# Editing a minibinder against an NlpC/P60 domain protein

Target, an NlpC/P60 domain-containing protein from Schleiferilactobacillus (possibly a single domain of it): MTKSINLDQVIGYMVVLQSHRITYSMAGSRTGADGTADCSGALYAALRAGGATDAGYVLDTDTLPAWLAYNGFIEIASNGAWSAQRGDVFIWGEKSQSAGGNGHTGIFVNEREIINCNYPENGIAIDQYHAFWEKAHRPYYRAYRYDAANARANQQVLDK

Starting minibinder, 63 residues: QKPDFSNITKDQLQFIIHVVEYMIGIPKEEIVELFKKYGIEKAMEKFYKLNPKVKRIVKQILK

The two are predicted to dock like this:
Amino acid sequence: MTKSINLDQVIGYMVVLQSHRITYSMAGSRTGADGTADCSGALYAALRAGGATDAGYVLDTDTLPAWLAYNGFIEIASNGAWSAQRGDVFIWGEKSQSAGGNGHTGIFVNEREIINCNYPENGIAIDQYHAFWEKAHRPYYRAYRYDAANARANQQVLDK
Amino acid sequence: QKPDFSNITKDQLQFIIHVVEYMIGIPKEEIVELFKKYGIEKAMEKFYKLNPKVKRIVKQILK
């Protein structure tokens, strides 16, 4: 049985973390388990709650892209325009140079708003994506969209 | 020091293939063929030389 991701459960988990008043820290659990999280740790935990595979450790913005691909996300934008939708994941920073404080990530709750764990708001917030991105000085970004058929194919690469 | 592949699961190996594709740029299908031709450990040693971050990531996955 191939794993599939329920995007509503992913977003719902982020809302649960917000309701628990999780604060921002890159030190500690990173997932909210100890009351603190960072951007990629919260997103990783939320994706796990929605059915994503266990990576063996809490990923960061440098390692999320490969894991997203394995779980069926398709890169639909690389610093170019796209029409965002609920469930799209963004990652700021150039490839393999976005880890730690140099990158950011979150998930769209609709075509304009993201839910994300960030330092300026000291926790999990819903933000207007375009304004948030402009306030961060328009960092390089990539966007990823879940496709269940791609997930099945990518989780069966060794079967052929 | 070296990642240990002796008990690797199919899920772990498939994720590692995606890491190699992302970090190095070799297509998934070609990576599988390299594993078949040279064995996983020898193929992975070549990937580590191309991008040392891959070795650190694989060690994390396999712990």

All structures and binding outcomes here were predicted by computation, and none came from an assay.

The site took in a helical stretch of the target (T63, P65, A66, W67, A69, Y70), nearby loops (including A55, Y57, D62, K95 and S96), strand residue R142, and the C-terminal segment N154 to K160. The binder's helix 1 lay across this surface, with further contacts from helices 2 and 4. Each variant was made from the best design so far, called the parent, and compared with it.

## 1. K10→S

Binder K10, in helix 1, formed a salt bridge with target D159. Predicted outcome for K10→S: loss of affinity. The serine only grazed target L158, and binder Q14 lost part of its hold on the same segment. Serine probably lacked the reach and charge to secure this end of the helix. The parent was kept.

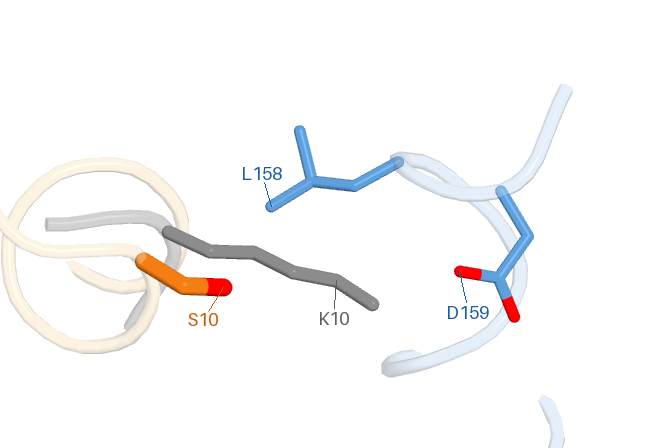
K10→S beside target L158 and D159, with the old side chain gray, the new one orange and target residues blue. Dashes in these pictures mark polar contacts in a single prediction; the text counts only contacts that most of the models share.

## 2. D11→M and Q14→F

In helix 1, binder D11 and Q14 both hydrogen-bonded to target Y70. Q14 also lay against target Q155, V157 and L158 and bonded to their backbone. In this binder, the pair greatly reduced predicted binding. No reliable pose emerged. Neither new side chain could replace those hydrogen bonds, but the blame could not be divided between them.

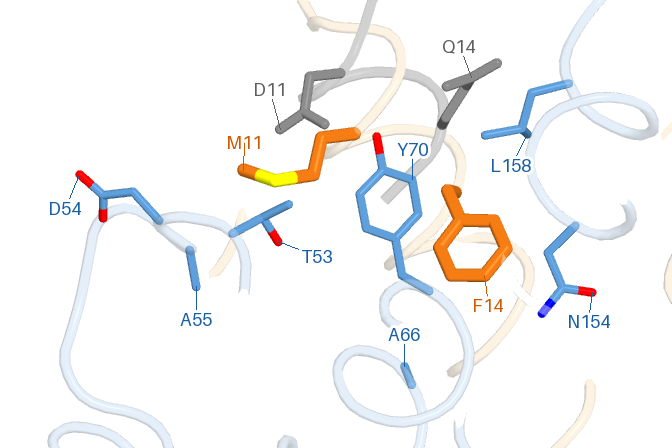
D11→M and Q14→F near target T53, Y70, N154 and L158.

## 3. F15→L

Binder F15, in helix 1, sat against target A55, L59, A66, W67 and Y70. As modelled, F15→L rendered the binder stickier toward the target. Leucine kept target A55, W67 and Y70 and let go of the rest. It may have fitted this hydrophobic patch more comfortably, though the contacts alone did not explain the gain. This variant became the parent.

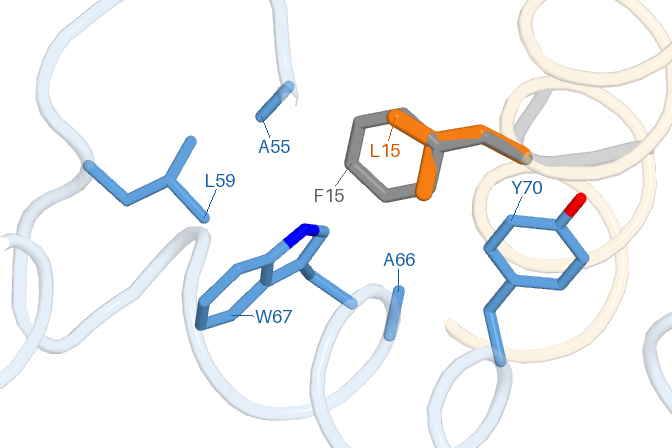
F15→L among target A55, L59, A66, W67 and Y70.

## 4. K10→M and E29→D

Binder K10 touched target L158 and paired with target D159, while E29 in helix 2 brushed target K160. Note: these edits were expected to weaken the complex severely. M10 still met target L158 but had no salt bridge, D29 made no lasting contact, and binder Q14 again lost bonds to the target backbone. The resemblance to variant 1 pointed to the missing lysine without clearing E29→D.

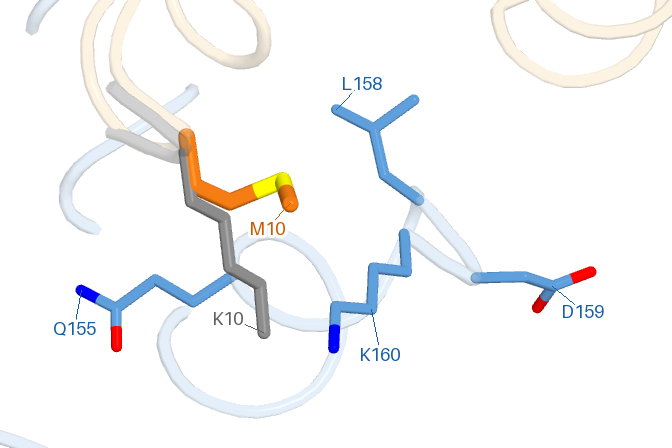
K10→M beside target Q155, L158, D159 and K160.

## 5. Y22→R

Binder Y22, in helix 1, rested on target P65, A66 and K95. It hydrogen-bonded to target R142 and, through its own backbone, to target K95. The computed verdict on Y22→R was sharply reduced binding. The binder could not be placed with confidence. Arginine removed the ring and probably brought an unwelcome positive charge near target K95 and R142.

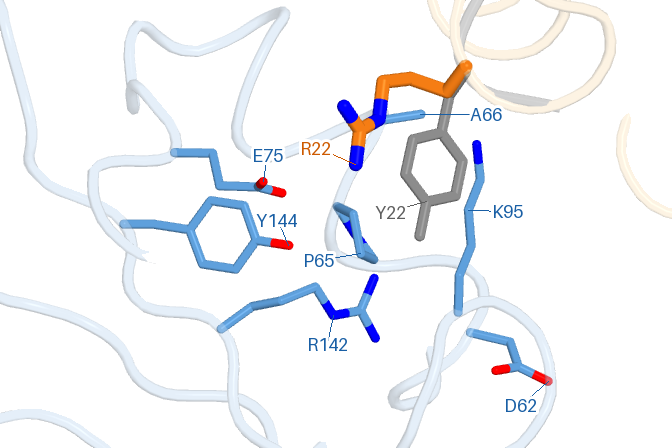
Y22→R laid onto the parent's pose, near target P65, A66, K95 and R142.

## 6. Q14→V and K28→N

Binder Q14 linked target Y70 to the C-terminal segment, and K28 in helix 2 leaned on target V157. Predicted outcome for the pair: a large loss of affinity. V14 touched target Y70, V157 and L158 without hydrogen bonds, and N28 still reached V157. Binder H18 left target A69, while binder V19 met target A66. Valine, short and poorly suited to helices, may have shifted helix 1, but its effect was not isolated.

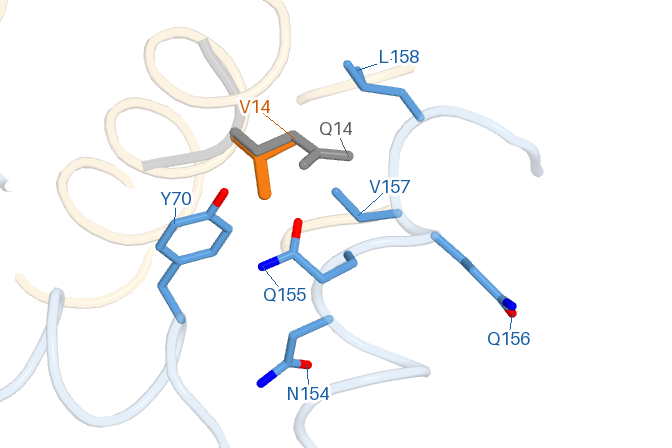
Q14→V between target Y70 and residues N154 to L158.

## 7. Q14→L and H18→F

Binder Q14 held its hydrogen bonds to target Y70 and the C-terminal backbone. A turn along, binder H18 contacted target A69, Y70 and N154. In this binder, the two edits boosted predicted binding.

L14 lay against target Y70, V157 and L158, and F18 kept the histidine's partners. Binder K10 traded its salt bridge for a hydrogen bond to the backbone of target Q155. Binder D11 gained a salt bridge with target K3, and binder K36 bonded to the backbone of target K160. Nonpolar packing around target Y70 plausibly outweighed the glutamine's lost bonds, although neither edit could be credited alone. Both were carried forward.

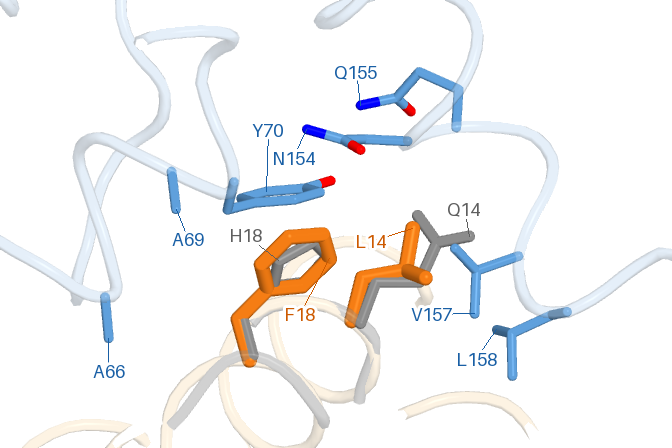
Q14→L and H18→F against target A69, Y70, N154, V157 and L158.

## 8. L15→V

Binder L15 nestled against target A55, W67 and Y70. As modelled, L15→V rendered the binder far less sticky toward the target. No dependable complex was obtained. Valine is shorter than leucine and branches next to the backbone, so it probably failed to fill the patch.

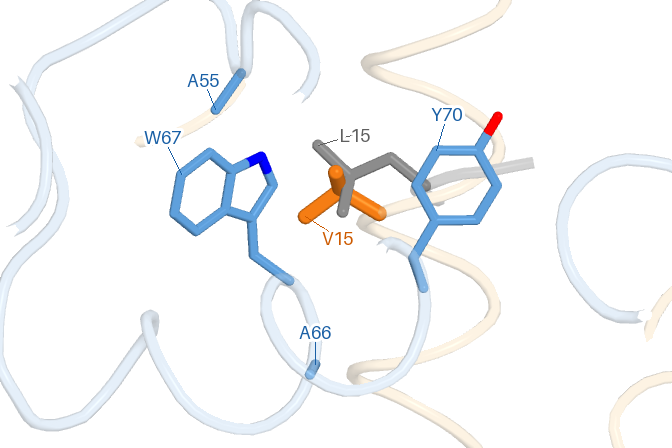
L15→V near target A55, A66, W67 and Y70.

## 9. L15→Y

The same leucine, on target A55, W67 and Y70, was changed to tyrosine. Note: L15→Y was expected to leave the strength of the complex about unchanged. Y15 kept those partners, while the polar contacts of binder K10 and D11 rearranged. The patch apparently had room for a ring but gained nothing from it. The parent retained L15.

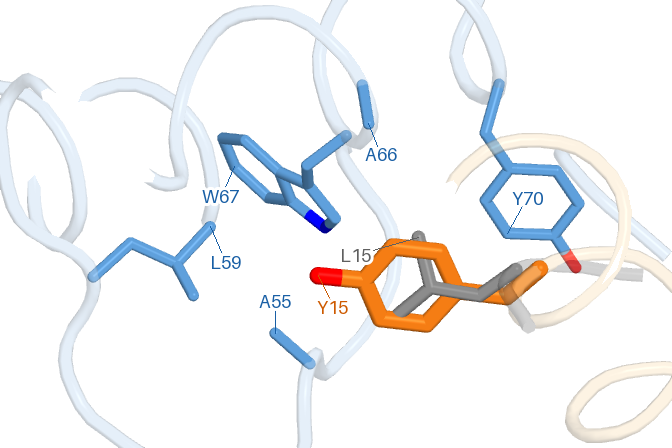
L15→Y among target A55, L59, A66, W67 and Y70.

## 10. D11→V and V19→E

Binder D11 paired with target K3 and hydrogen-bonded to target Y70, and V19 in helix 1 skimmed target A66. The computed verdict on the pair was greatly reduced binding. The pose was too uncertain to read. Losing the aspartate, placing a charge beside a nonpolar surface, or both could have been responsible.

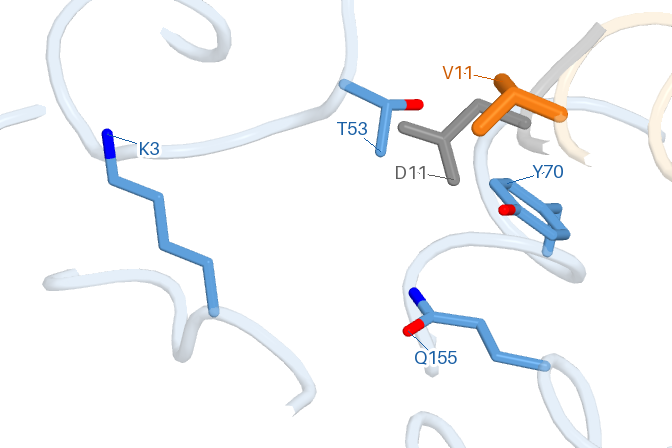
D11→V near target K3, T53, Y70 and Q155.

## 11. Y22→Q

Binder Y22 covered target P65, A66 and K95 and bonded to target R142. Predicted outcome for Y22→Q: a large loss of affinity. There was no trustworthy pose. Since neutral glutamine failed as arginine had, the missing tyrosine was a likelier common cause than charge repulsion.

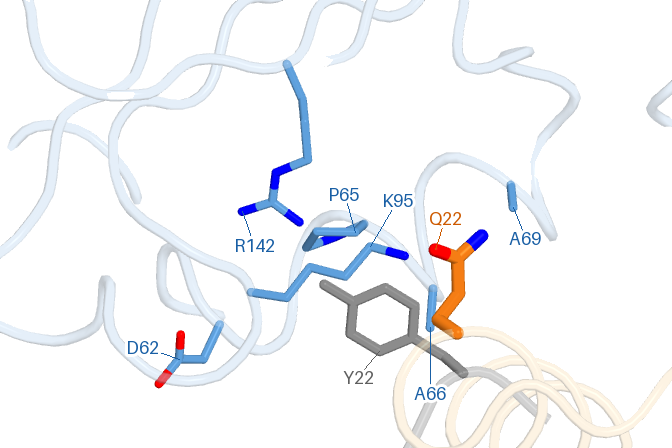
Y22→Q near target P65, A66, K95 and R142.

## 12. D11→L

Binder D11, the partner of target K3 and Y70, was edited alone. In this binder, D11→L steeply reduced predicted binding. The model settled on no clear placement. This suggested that the aspartate's polar contacts mattered, and that its removal might have been enough to undo variants 2 and 10.

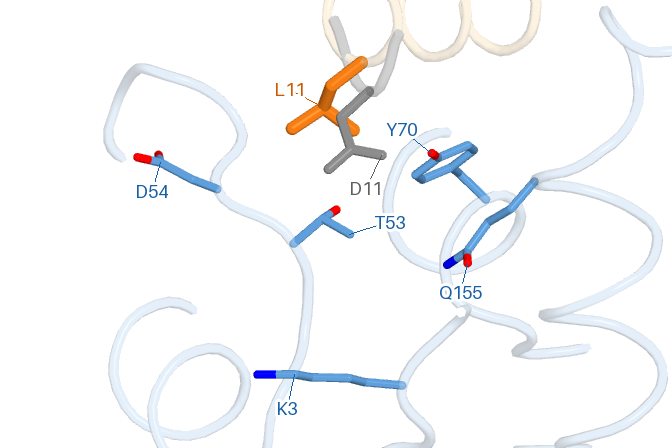
D11→L near target K3, T53, D54 and Y70.

## 13. K10→T and Y22→Q

Binder K10 bonded to the backbone of target Q155, and binder Y22 sat among target P65, A66, K95 and R142. As modelled, the edits rendered the binder much less sticky toward the target. Its position could not be resolved. Y22→Q had done the same alone, so little could be learned about threonine.

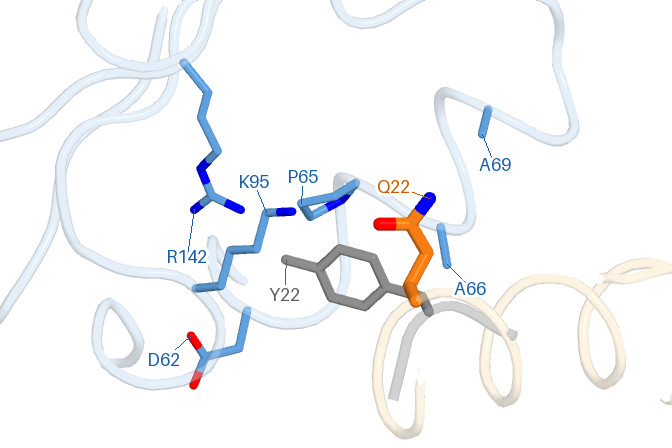
Y22→Q with target D62, P65, A66, K95 and R142.

## 14. V19→L and Q60→H

Binder V19 only just reached target A66, and Q60 in helix 4 lay on target Y57. Note: the pair was expected to weaken the complex. L19 pressed against target A66, H60 stayed on target Y57, and binder F18 gained target V157. However, binder L15 lost target Y70 and binder D11 lost its salt bridge. The bulkier leucine may have nudged helix 1, though the histidine could also have contributed.

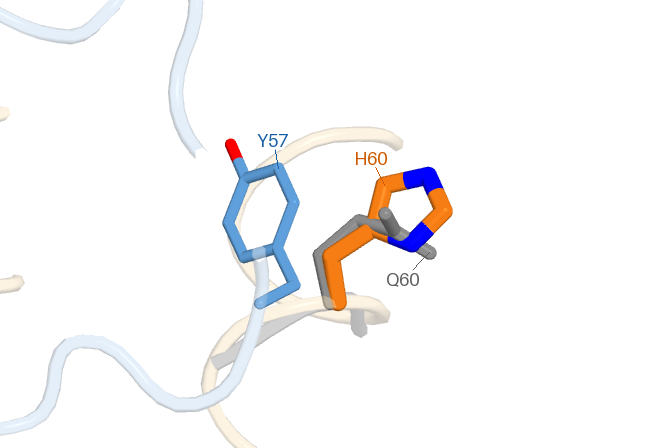
Q60→H beside target Y57.

## 15. K53→Y

In this parent, binder K53 in helix 4 made only a glancing contact with target S96. The computed verdict on K53→Y was reduced binding. Tyrosine merely brushed target D60, D62 and T63, and the salt bridge from binder D11 to target K3 disappeared. This acidic loop probably suited a flexible positive side chain better than a ring.

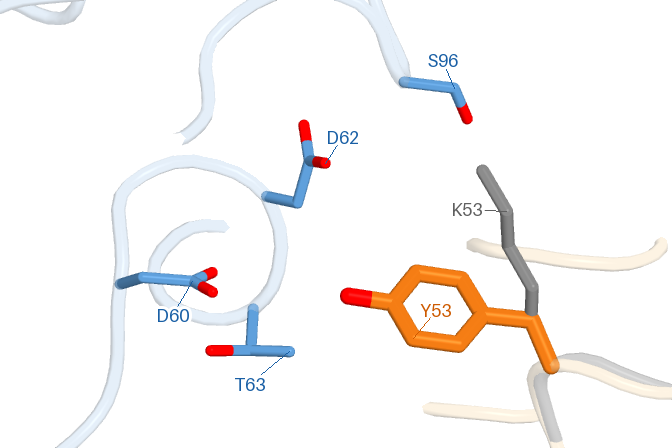
K53→Y near target D60, D62, T63 and S96.

## 16. M23→W

Binder M23, in helix 1, had no consistent contact with the target. Predicted outcome for M23→W: gain of affinity. Tryptophan settled against target D62, K95 and S96, and binder K53 formed a salt bridge with target D62. The broad indole appeared to bridge a gap to these loops, extending the interface beside binder Y22. This variant became the parent.

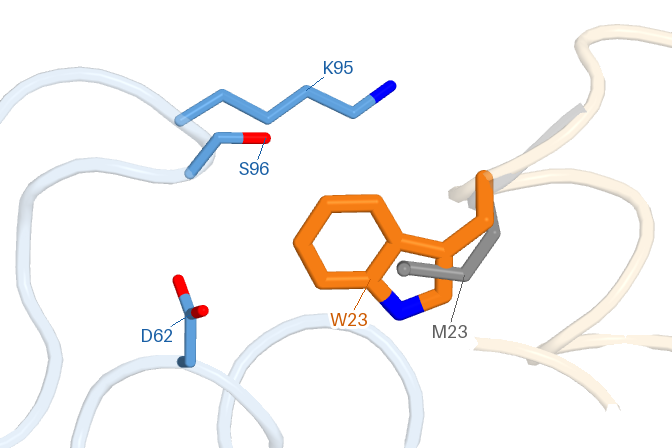
M23→W beside target D62, K95 and S96.

## 17. D11→T and L14→M

Binder D11 hydrogen-bonded to target Y70, and binder L14 touched target Y70, Q155, V157 and L158. In this binder, the pair reduced predicted binding. M14 kept the leucine's partners, but T11 only skimmed target T53, D54 and Y70. Binder K10 regained its salt bridge with target D159, and binder F18 reached target A66. The lost hydrogen bond was the likelier cost, in line with variant 12, though methionine was not tested alone.

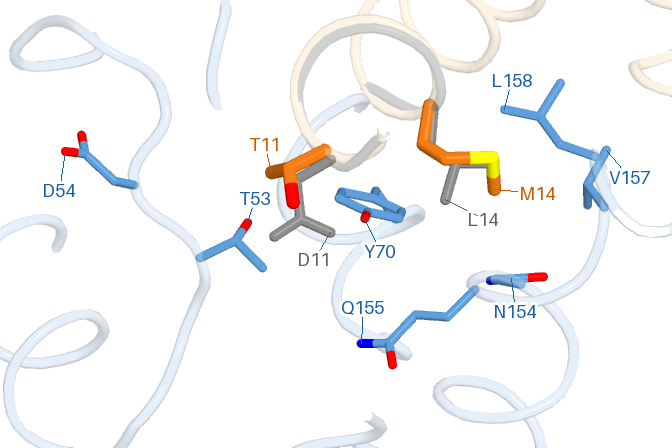
D11→T and L14→M near target T53, D54, Y70, V157 and L158.

## 18. L15→H and W23→Y

Binder L15 contacted target A55, W67 and Y70, and binder W23 contacted target D62, K95 and S96. As modelled, the edits left the binder about as sticky as before. H15 kept target A55 and W67 but not Y70. Y23 exchanged the packing for hydrogen bonds to the side chain and backbone of target D62. Either both edits were tolerated or their effects cancelled. Neither was carried forward.

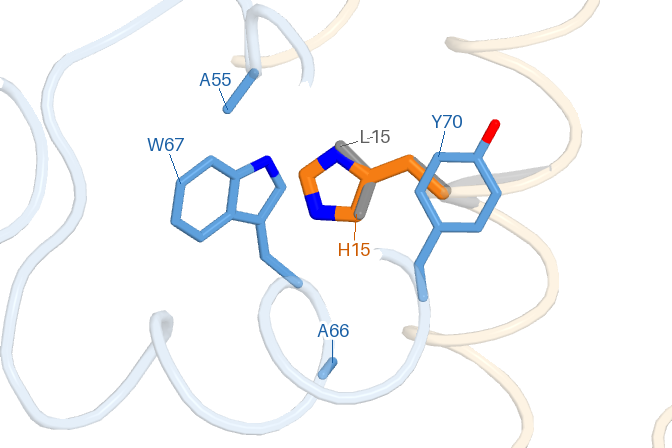
L15→H among target A55, A66, W67 and Y70.

## 19. I57→L

Binder I57, in helix 4, rested on target T63. Note: I57→L was expected to weaken the complex with the target. Leucine touched the same threonine and nothing else changed, so the contacts offered no explanation. The parent was kept.

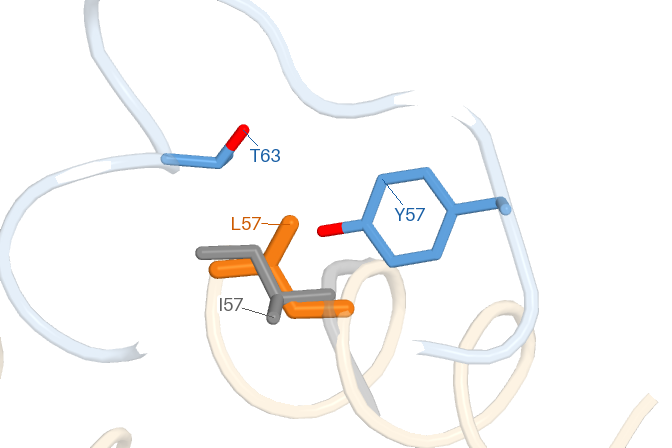
I57→L beside target Y57 and T63.

## The best design and what the target wants

Variant 16 was the best overall. It carried Q14→L, F15→L, H18→F and M23→W, and was predicted to bind far better than the start, with a confidently modelled interface.

Final sequence: QKPDFSNITKDQLLLIIFVVEYWIGIPKEEIVELFKKYGIEKAMEKFYKLNPKVKRIVKQILK

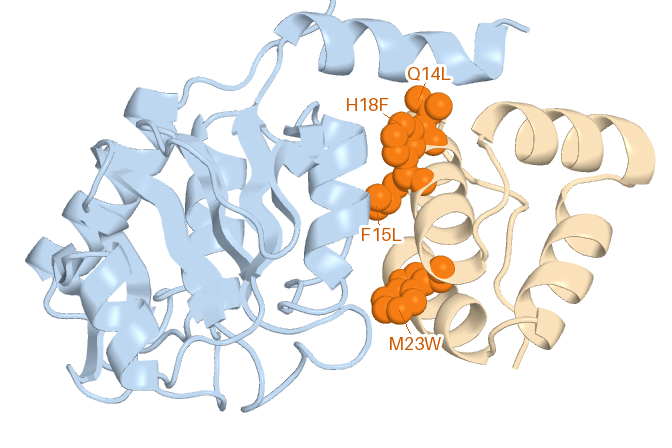
The final complex, with the target pale blue, the binder pale orange and the side chains that differ from the start as orange spheres.

The predictions favored an interface carried by binder helix 1, with a nonpolar face around target Y70. Leucine at 14 and phenylalanine at 18 worked as a pair, joining that tyrosine to the target's C-terminal helix. Position 15 favored leucine against target A55 and W67, with tyrosine about equal. At 23, tryptophan reached the target's D62 and K95 loops, and tyrosine was tolerated in combination with histidine at 15.

Around this face, the predictions favored keeping binder D11 for its bond to target Y70, and binder Y22 for its ring and its bond to target R142. They also favored lysine at 10 near the target's C terminus, lysine at 53 by the acidic loop, and isoleucine at 57 on target T63.

They argued against hydrophobic residues at binder position 11, valine at 15, and arginine or glutamine at 22. Valine or phenylalanine at 14 and larger or charged residues at 19 were also suspect, but were seen only alongside other edits.